The target was the bacterial large ribosomal subunit protein bL21.

Target sequence: MYAVIKTGGKQYKVQPNDLVEVERIKGEPGTKIVFGEVLAIGDTGKIEVGSPFIKDSSVEAEIVDQYRGEKLTVFKMKRRKSYRRKKGHRQEITQVKINSIKN

Starting minibinder sequence: GEERRRRRERELEELREMLLMQSSFLLEIAEKQERKAGKISKKEREEFKRQLRRYLEKETRAFNEIEAQAEEPSERAAEIREVLARMARVAQ

Predicted complex (target, then binder):
Amino acid sequence: MYAVIKTGGKQYKVQPNDLVEVERIKGEPGTKIVFGEVLAIGDTGKIEVGSPFIKDSSVEAEIVDQYRGEKLTVFKMKRRKSYRRKKGHRQEITQVKINSIKN
Amino acid sequence: GEERRRRRERELEELREMLLMQSSFLLEIAEKQERKAGKISKKEREEFKRQLRRYLEKETRAFNEIEAQAEEPSERAAEIREVLARMARVAQ
């Protein structure tokens, strides 16, 4: 069974036991979290789609790690005169383990 | 002004991202179901197609509402059109 969730302005297709890197969520490794913005849930022969979110649905997860990701912007900024340089910025990432999909 | 226009276009793009993800997921499930068509009853297959047609209609309406507000071309809009067309072929 899969779900599509939205968190941190991005969407992710997930299933139980997946390790997923999402936008920073406050908490230490071991913290239980719940994703309430579920766009769709599906399995072979069965679909449910939200408008845009499915009511009374959630995805339960647990924080596994907190770290900083790759630099975001360097190549494109060299080609555009008006762009502000943003060297050294690293996106904060939360790695979560998907435990269950509640529908 | 110009800032308000950019903000509106960003909001439309965010809606497109959500819709593309939903429709792509639906298409994936629909194609997976078709690969199993010989292993499931005809009744189950037809029930799934009726459900798929309902969601296809809903997704198409949402897409049309987004694009009615669009002032600029979007690559994601083209991707959504392709996904919806493929889903319609599966739902036949």

All structures and binding effects described here were predicted by computation, and none was measured.

## Trial 1: L26→V

Predicted binding to the target, given L26→V in the binder's first helix, stayed about level. Leucine had rested against target I47 and V49, whereas the shorter valine reached only I47. Binder K36 and K58 also lost their packing against target T44 and S51, respectively. These losses appeared tolerable, but the starting design remained the incumbent.

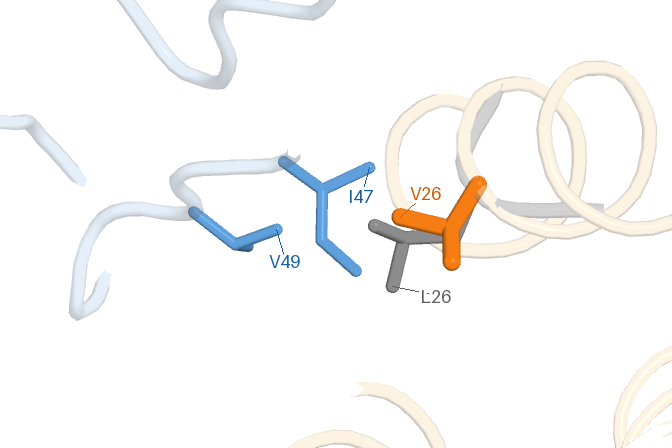
L26→V, with the old side chain in gray, the new one in orange, and target I47 and V49 in blue. The close-ups each come from a single predicted structure, whose polar contacts are dashed; the text goes by what most predictions agree on, which may be fewer bonds.

## Trial 2: M18→L, Q22→N, Y55→H

Once M18→L, Q22→N and Y55→H were introduced, the predicted interaction weakened sharply, and no reliable complex emerged. Binder M18 had touched target K6, L39 and F53, while binder Y55, in the second helix, had covered target I47 and V49. Binder Q22 had hydrogen-bonded to the target backbone at L39, G50 and P52. Asparagine may have been too short for that role, but its effect was not isolated.

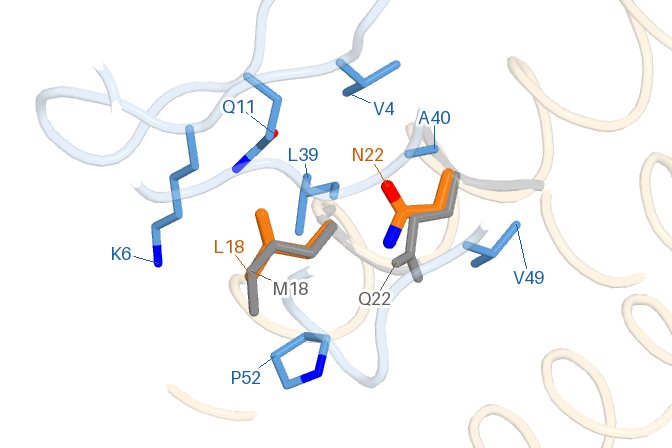
Q22→N and M18→L, overlaid on the incumbent's pose near target K6, L39, V49 and P52.

## Trial 3: K58→S

Computed affinity after K58→S stood far below that of the incumbent. From the second helix, lysine had made hydrogen bonds to target S51 and the backbone of target V49. Serine can also donate a hydrogen bond, but probably could not span the gap. The variant had no dependable placement on the target.

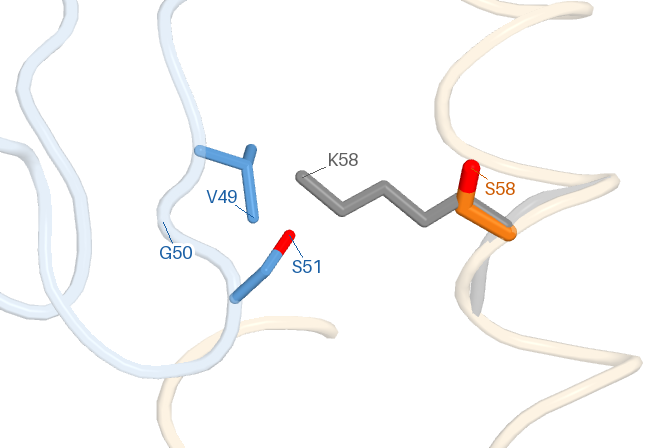
K58→S, superimposed on the incumbent's pose beside target V49, G50 and S51.

## Trial 4: E17→M

With E17→M in the first helix, predicted binding dropped steeply. Glutamate had only grazed target G9 and Q11, yet replacing it with an uncharged, hydrophobic side chain left the binding geometry uncertain. The contacts did not explain so large a loss.

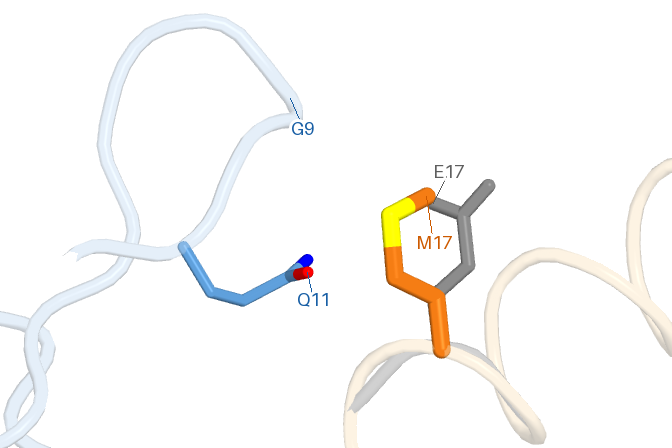
E17→M, overlaid on the incumbent's pose near target G9 and Q11.

## Trial 5: F25→Y, L26→K, Y55→F

Once F25→Y, L26→K and Y55→F were made, the modelled interaction weakened greatly, with no convincing bound arrangement. Binder F25 had lain across target strand residues Y2, V4, A40, I41 and G42, while binder L26 and Y55 had shared target I47 and V49. The substitutions brought a hydroxyl and a charge to this largely nonpolar surface and removed a hydroxyl at position 55. Any of them could have contributed.

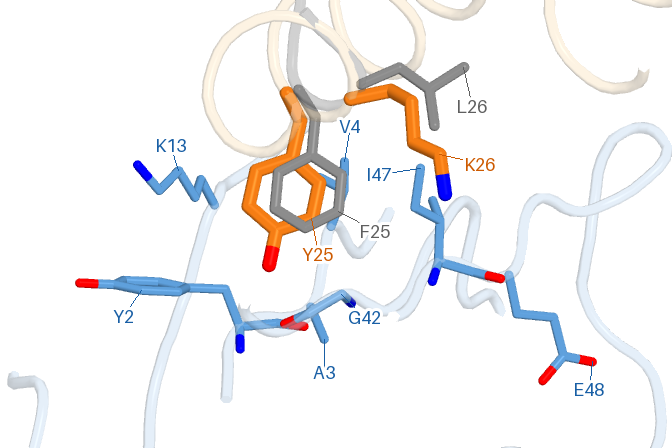
F25→Y and L26→K, placed on the incumbent's pose near target Y2, V4, G42 and I47.

## Trial 6: F25→Y

Predicted affinity after F25→Y alone fell far below the incumbent's, and the binder could not be placed reliably. Tyrosine differs from phenylalanine only by a hydroxyl at the ring's tip. The site formed by target Y2, V4 and A40 through G42 therefore seemed to lack either room or a hydrogen-bonding partner for that group.

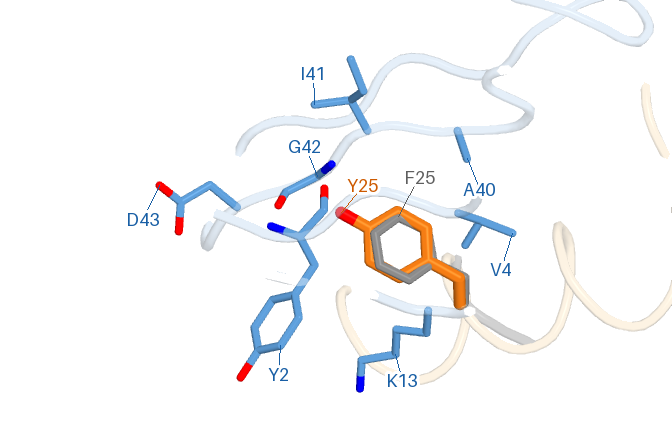
F25→Y, overlaid on the incumbent's pose among target Y2, V4, A40, I41 and G42.

## Trial 7: F25→W

Computed binding, given F25→W, dropped heavily. Tryptophan kept an aromatic surface for the patch around target V4 and A40, but added bulk and a polar NH group, and no trustworthy complex resulted. Together with the tyrosine result, this suggested that shape and polarity mattered beyond aromatic character.

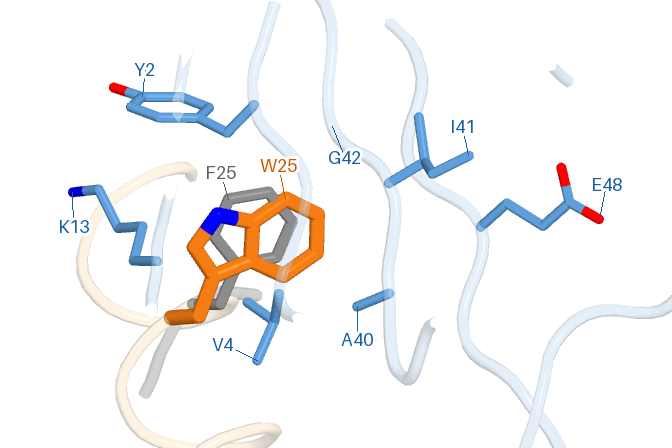
F25→W with target Y2, V4, K13, A40, I41 and G42.

## Trial 8: L26→Y

Once L26→Y was introduced, the predicted interaction became much weaker and its geometry unclear. Leucine had met the branched side chains of target I47 and V49. Since valine had been tolerated here, the likely difficulty was fitting a larger, rigid ring with a polar tip into a space suited to aliphatic residues.

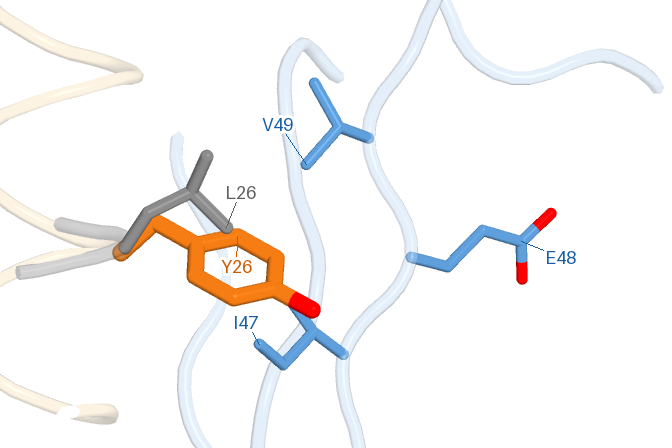
L26→Y, superimposed on the incumbent's pose beside target I47, E48 and V49.

## Trial 9: I29→M

Modelled affinity after I29→M in the first helix stood above that of the incumbent. Isoleucine had contacted target G42 and I47, and methionine contacted D43 and I47. Binder E28 also gained packing against target K13, while binder K58 lost its packing against target S51. The longer, unbranched side chain may have adapted better to these target strands. This variant became the incumbent.

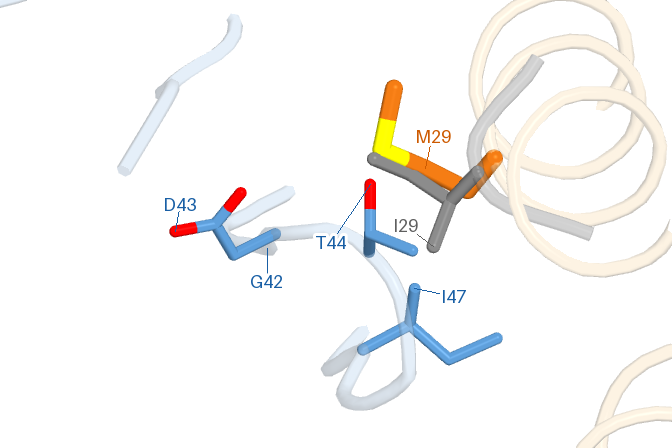
I29→M with target G42, D43, T44 and I47.

## Trial 10: M18→S

Predicted binding, given M18→S in the first helix, dropped sharply, leaving no credible bound structure. Methionine had nestled against target K6, L39, P52 and F53. Small, polar serine presumably left this mostly hydrophobic patch unfilled.

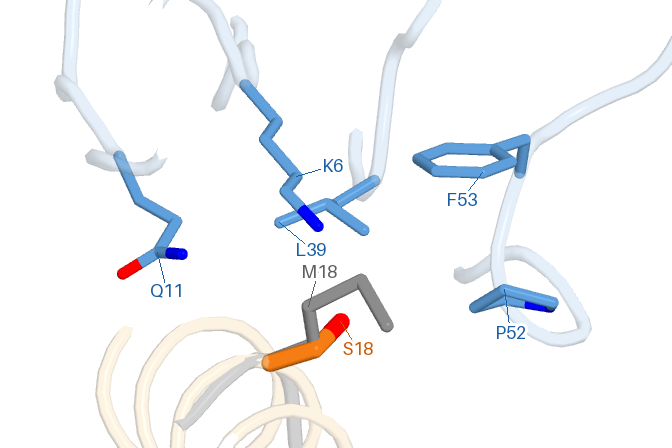
M18→S, overlaid on the incumbent's pose near target K6, L39, P52 and F53.

## Trial 11: M18→S, K32→L, K36→E

Once M18→S, K32→L and K36→E were combined in the first helix, the computed interaction weakened greatly. Binder L32 brushed target Y2 and removed a like charge near target K13, while binder E36 hydrogen-bonded to target T44, which lysine had only skimmed. However, binder S18 held none of methionine's contacts, and binder M21 lost target Y12 and K13. Given the previous trial, M18→S probably sufficed to explain the decline.

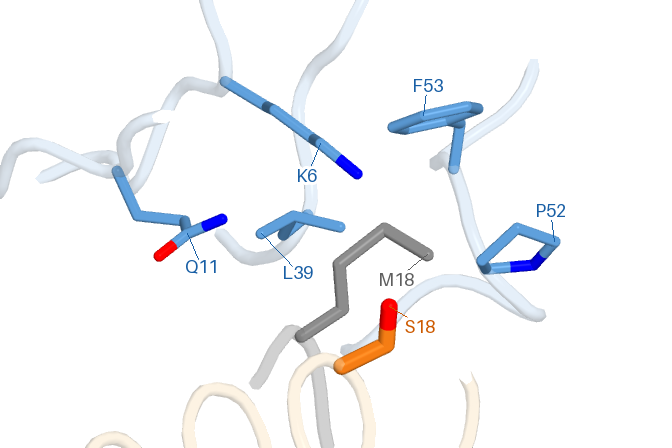
M18→S with target K6, Q11, L39, P52 and F53.

## Trial 12: K32→L, Y55→Q, E57→A

Predicted affinity after K32→L, Y55→Q and E57→A exceeded the incumbent's. In the second helix, binder Q55 retained tyrosine's contacts with target I47, E48 and V49 and added a hydrogen bond to the V49 backbone. Binder L32 removed the positive charge near target K13 and lightly touched target T44. Position 57 had no lasting target contact before or after.

Elsewhere, binder L52 and E59 gained contacts with target I47 and V49, respectively, and binder K58 lost its hydrogen bond to target S51. The new backbone bond and reduced repulsion were both plausible causes, but neither was isolated. All three substitutions were carried forward.

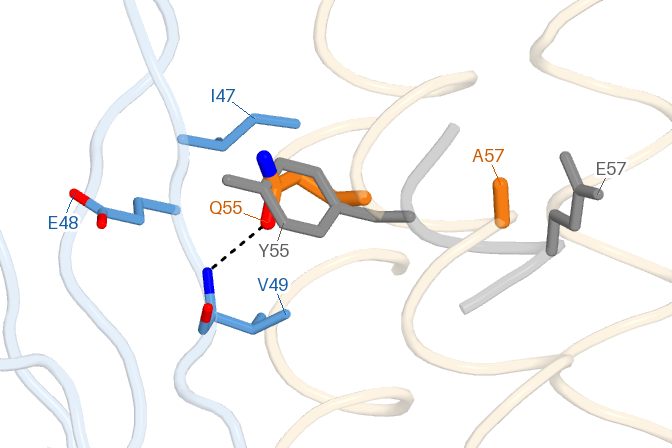
Y55→Q and E57→A with target I47, E48 and V49.

## Trial 13: Q33→H

With Q33→H in the first helix, modelled binding dropped steeply, and the binder's placement became uncertain. Glutamine had leaned on target loop residue T44 and, in the starting design, had hydrogen-bonded to the backbone of target G45. Histidine's rigid ring may have followed this loop less readily than a flexible amide side chain.

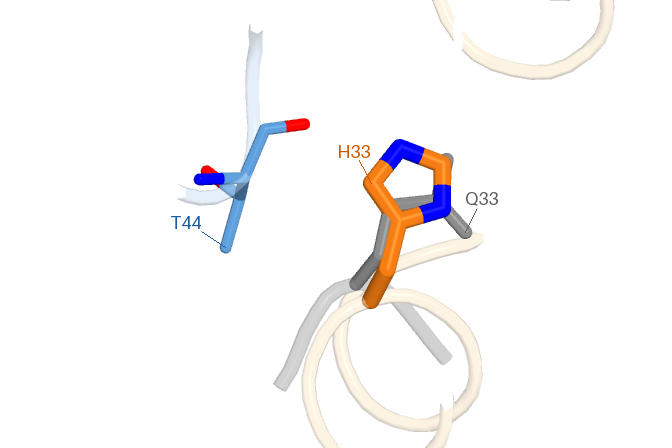
Q33→H, placed on the incumbent's pose beside target T44.

## Trial 14: K58→F

Once K58→F was introduced, the predicted interaction weakened severely, without a well-defined complex. Lysine had still been donating a hydrogen bond to the backbone of target V49, which a phenyl ring cannot do. Taken with serine, this suggested that position 58 needed both reach and a polar end.

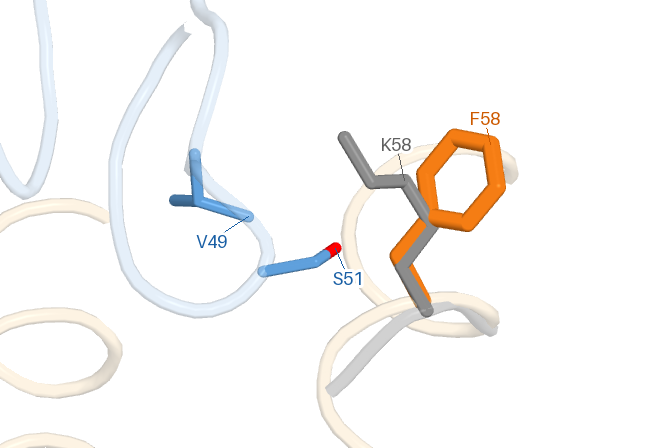
K58→F, overlaid on the incumbent's pose near target V49 and S51.

## Trial 15: F25→E

Computed affinity after F25→E stood far below that of the incumbent. Phenylalanine had covered target Y2, V4, K13 and A40 through G42. Although glutamate could in principle pair with target K13, no reliable binding mode appeared. Losing the ring and burying a charge against a mostly nonpolar surface were the probable costs.

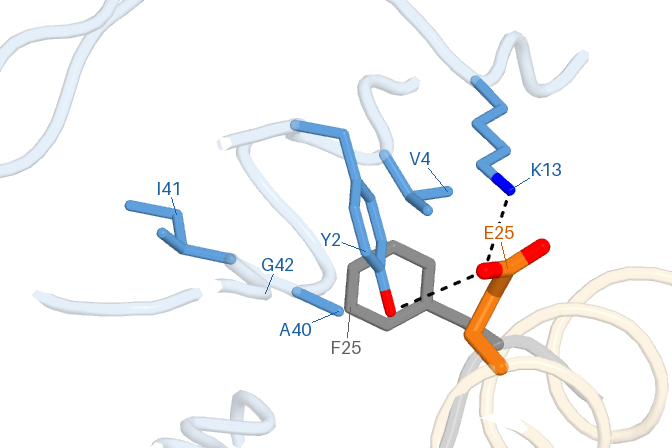
F25→E with target Y2, V4, K13, A40, I41 and G42.

## Trial 16: M18→E, K36→Y, F48→H

Predicted binding, given M18→E, K36→Y and F48→H, dropped greatly, and the bound geometry was unresolved. Glutamate put a charge where methionine had met target L39, P52 and F53. Tyrosine replaced a lysine hydrogen-bonded to target T44, and histidine brought polarity where the second helix's phenylalanine had covered target T44, G45 and I47. Each was a plausible liability, but their effects could not be separated.

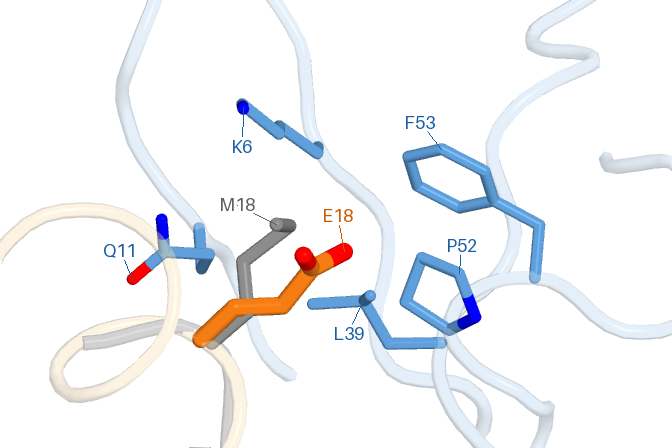
M18→E, superimposed on the incumbent's pose near target K6, L39, P52 and F53.

## Trial 17: M18→W, Q22→L, Q51→V

Once M18→W, Q22→L and Q51→V were made, the modelled interaction weakened sharply, with no dependable complex. Binder Q22 had bonded to the target backbone at L39, G50 and P52, as binder Q51 in the second helix had at G45 and I47. Neither replacement's side chain could make such hydrogen bonds. Tryptophan may also have crowded methionine's site near target F53, so no single cause could be assigned.

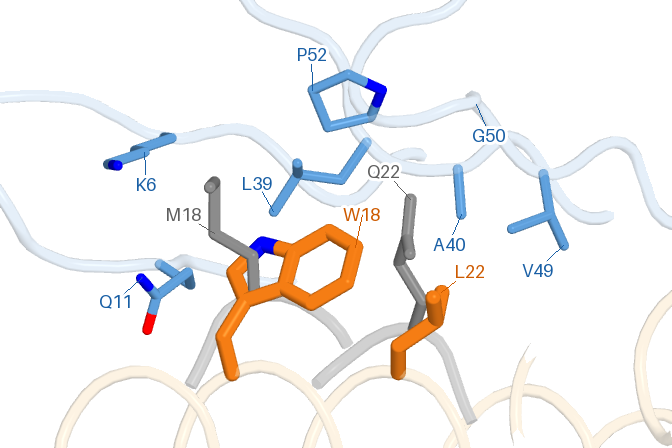
M18→W and Q22→L with target K6, L39, G50 and P52.

## Trial 18: E59→L

Predicted affinity after E59→L in the second helix stood above the incumbent's. Both side chains touched target V49, but leucine offered it a hydrophobic partner in place of a charged one, which probably explained the gain. Binder K58 also gained packing against V49, while binder Q22 and M29 lost theirs against target V49 and D43, respectively. The substitution was kept.

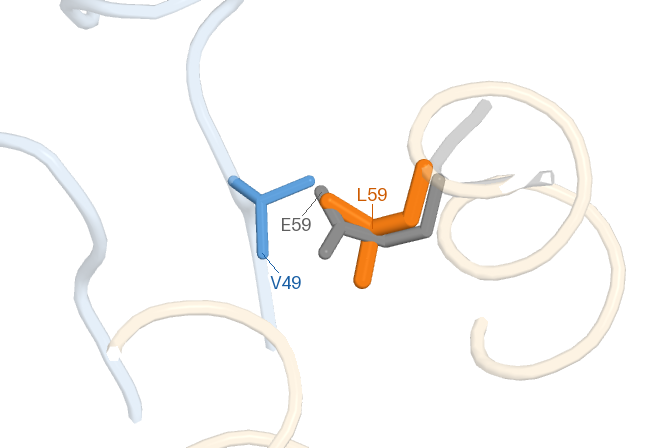
E59→L beside target V49.

## Trial 19: Q22→A, K36→A, E82→A

Computed binding, given Q22→A, K36→A and E82→A, dropped. Binder A22 lost glutamine's hydrogen bonds to the target backbone and only skimmed target L39 and V49. Binder A36 no longer held target T44, and position 82, in the third helix, had no stable target contact in either form. The missing hydrogen bonds were the likeliest cause, although Q22→A was not tested alone. The incumbent was retained.

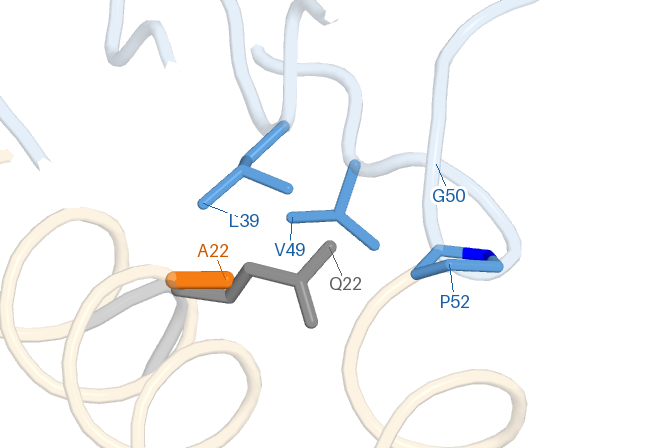
Q22→A with target L39, V49, G50 and P52.

## The resulting design

The best design came from trial 18 and carried I29→M, K32→L, Y55→Q, E57→A and E59→L. Its predicted binding was far better than that of the starting design, and its interface was modelled with confidence.

Final sequence: GEERRRRRERELEELREMLLMQSSFLLEMAELQERKAGKISKKEREEFKRQLRRQLAKLTRAFNEIEAQAEEPSERAAEIREVLARMARVAQ

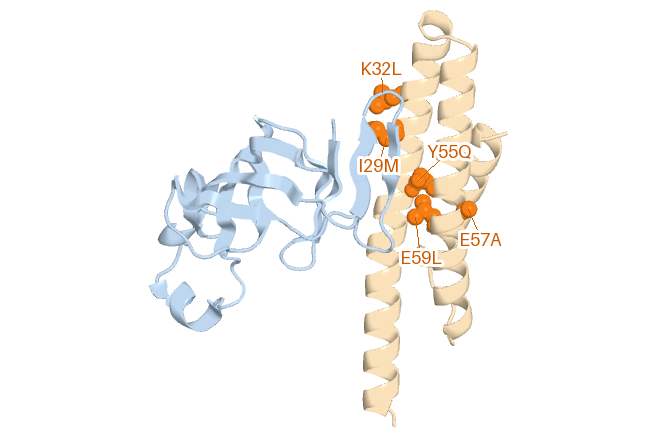
The whole final complex, with the target in pale blue, the binder in pale orange and the side chains that differ from the start as orange spheres.

The predictions favored closely fitted hydrophobic side chains along the binder's first two helices. Phenylalanine at position 25 suited the target surface around Y2, V4 and A40, and methionine at 18 suited target L39, P52 and F53. Binder M21, never varied, covered target V4 and Q11 through K13. Target I47 and V49 were best served by an aliphatic residue at binder position 26, methionine at 29 and leucine at 59, alongside binder F48 and L52.

The favored designs also had long polar side chains that reached the target backbone: glutamines at binder positions 22, 33, 51 and 55, and lysine at 58. Binder E14 and E28 formed salt bridges with target K6 and K13, respectively, although neither was tested by substitution.

The predictions disfavored added bulk or polarity at binder position 25, serine at 18, tyrosine at 26, histidine at 33, and a short or nonpolar residue at 58. They also favored keeping binder E17, whose slight contact with the target gave little warning of the cost of replacing it with methionine.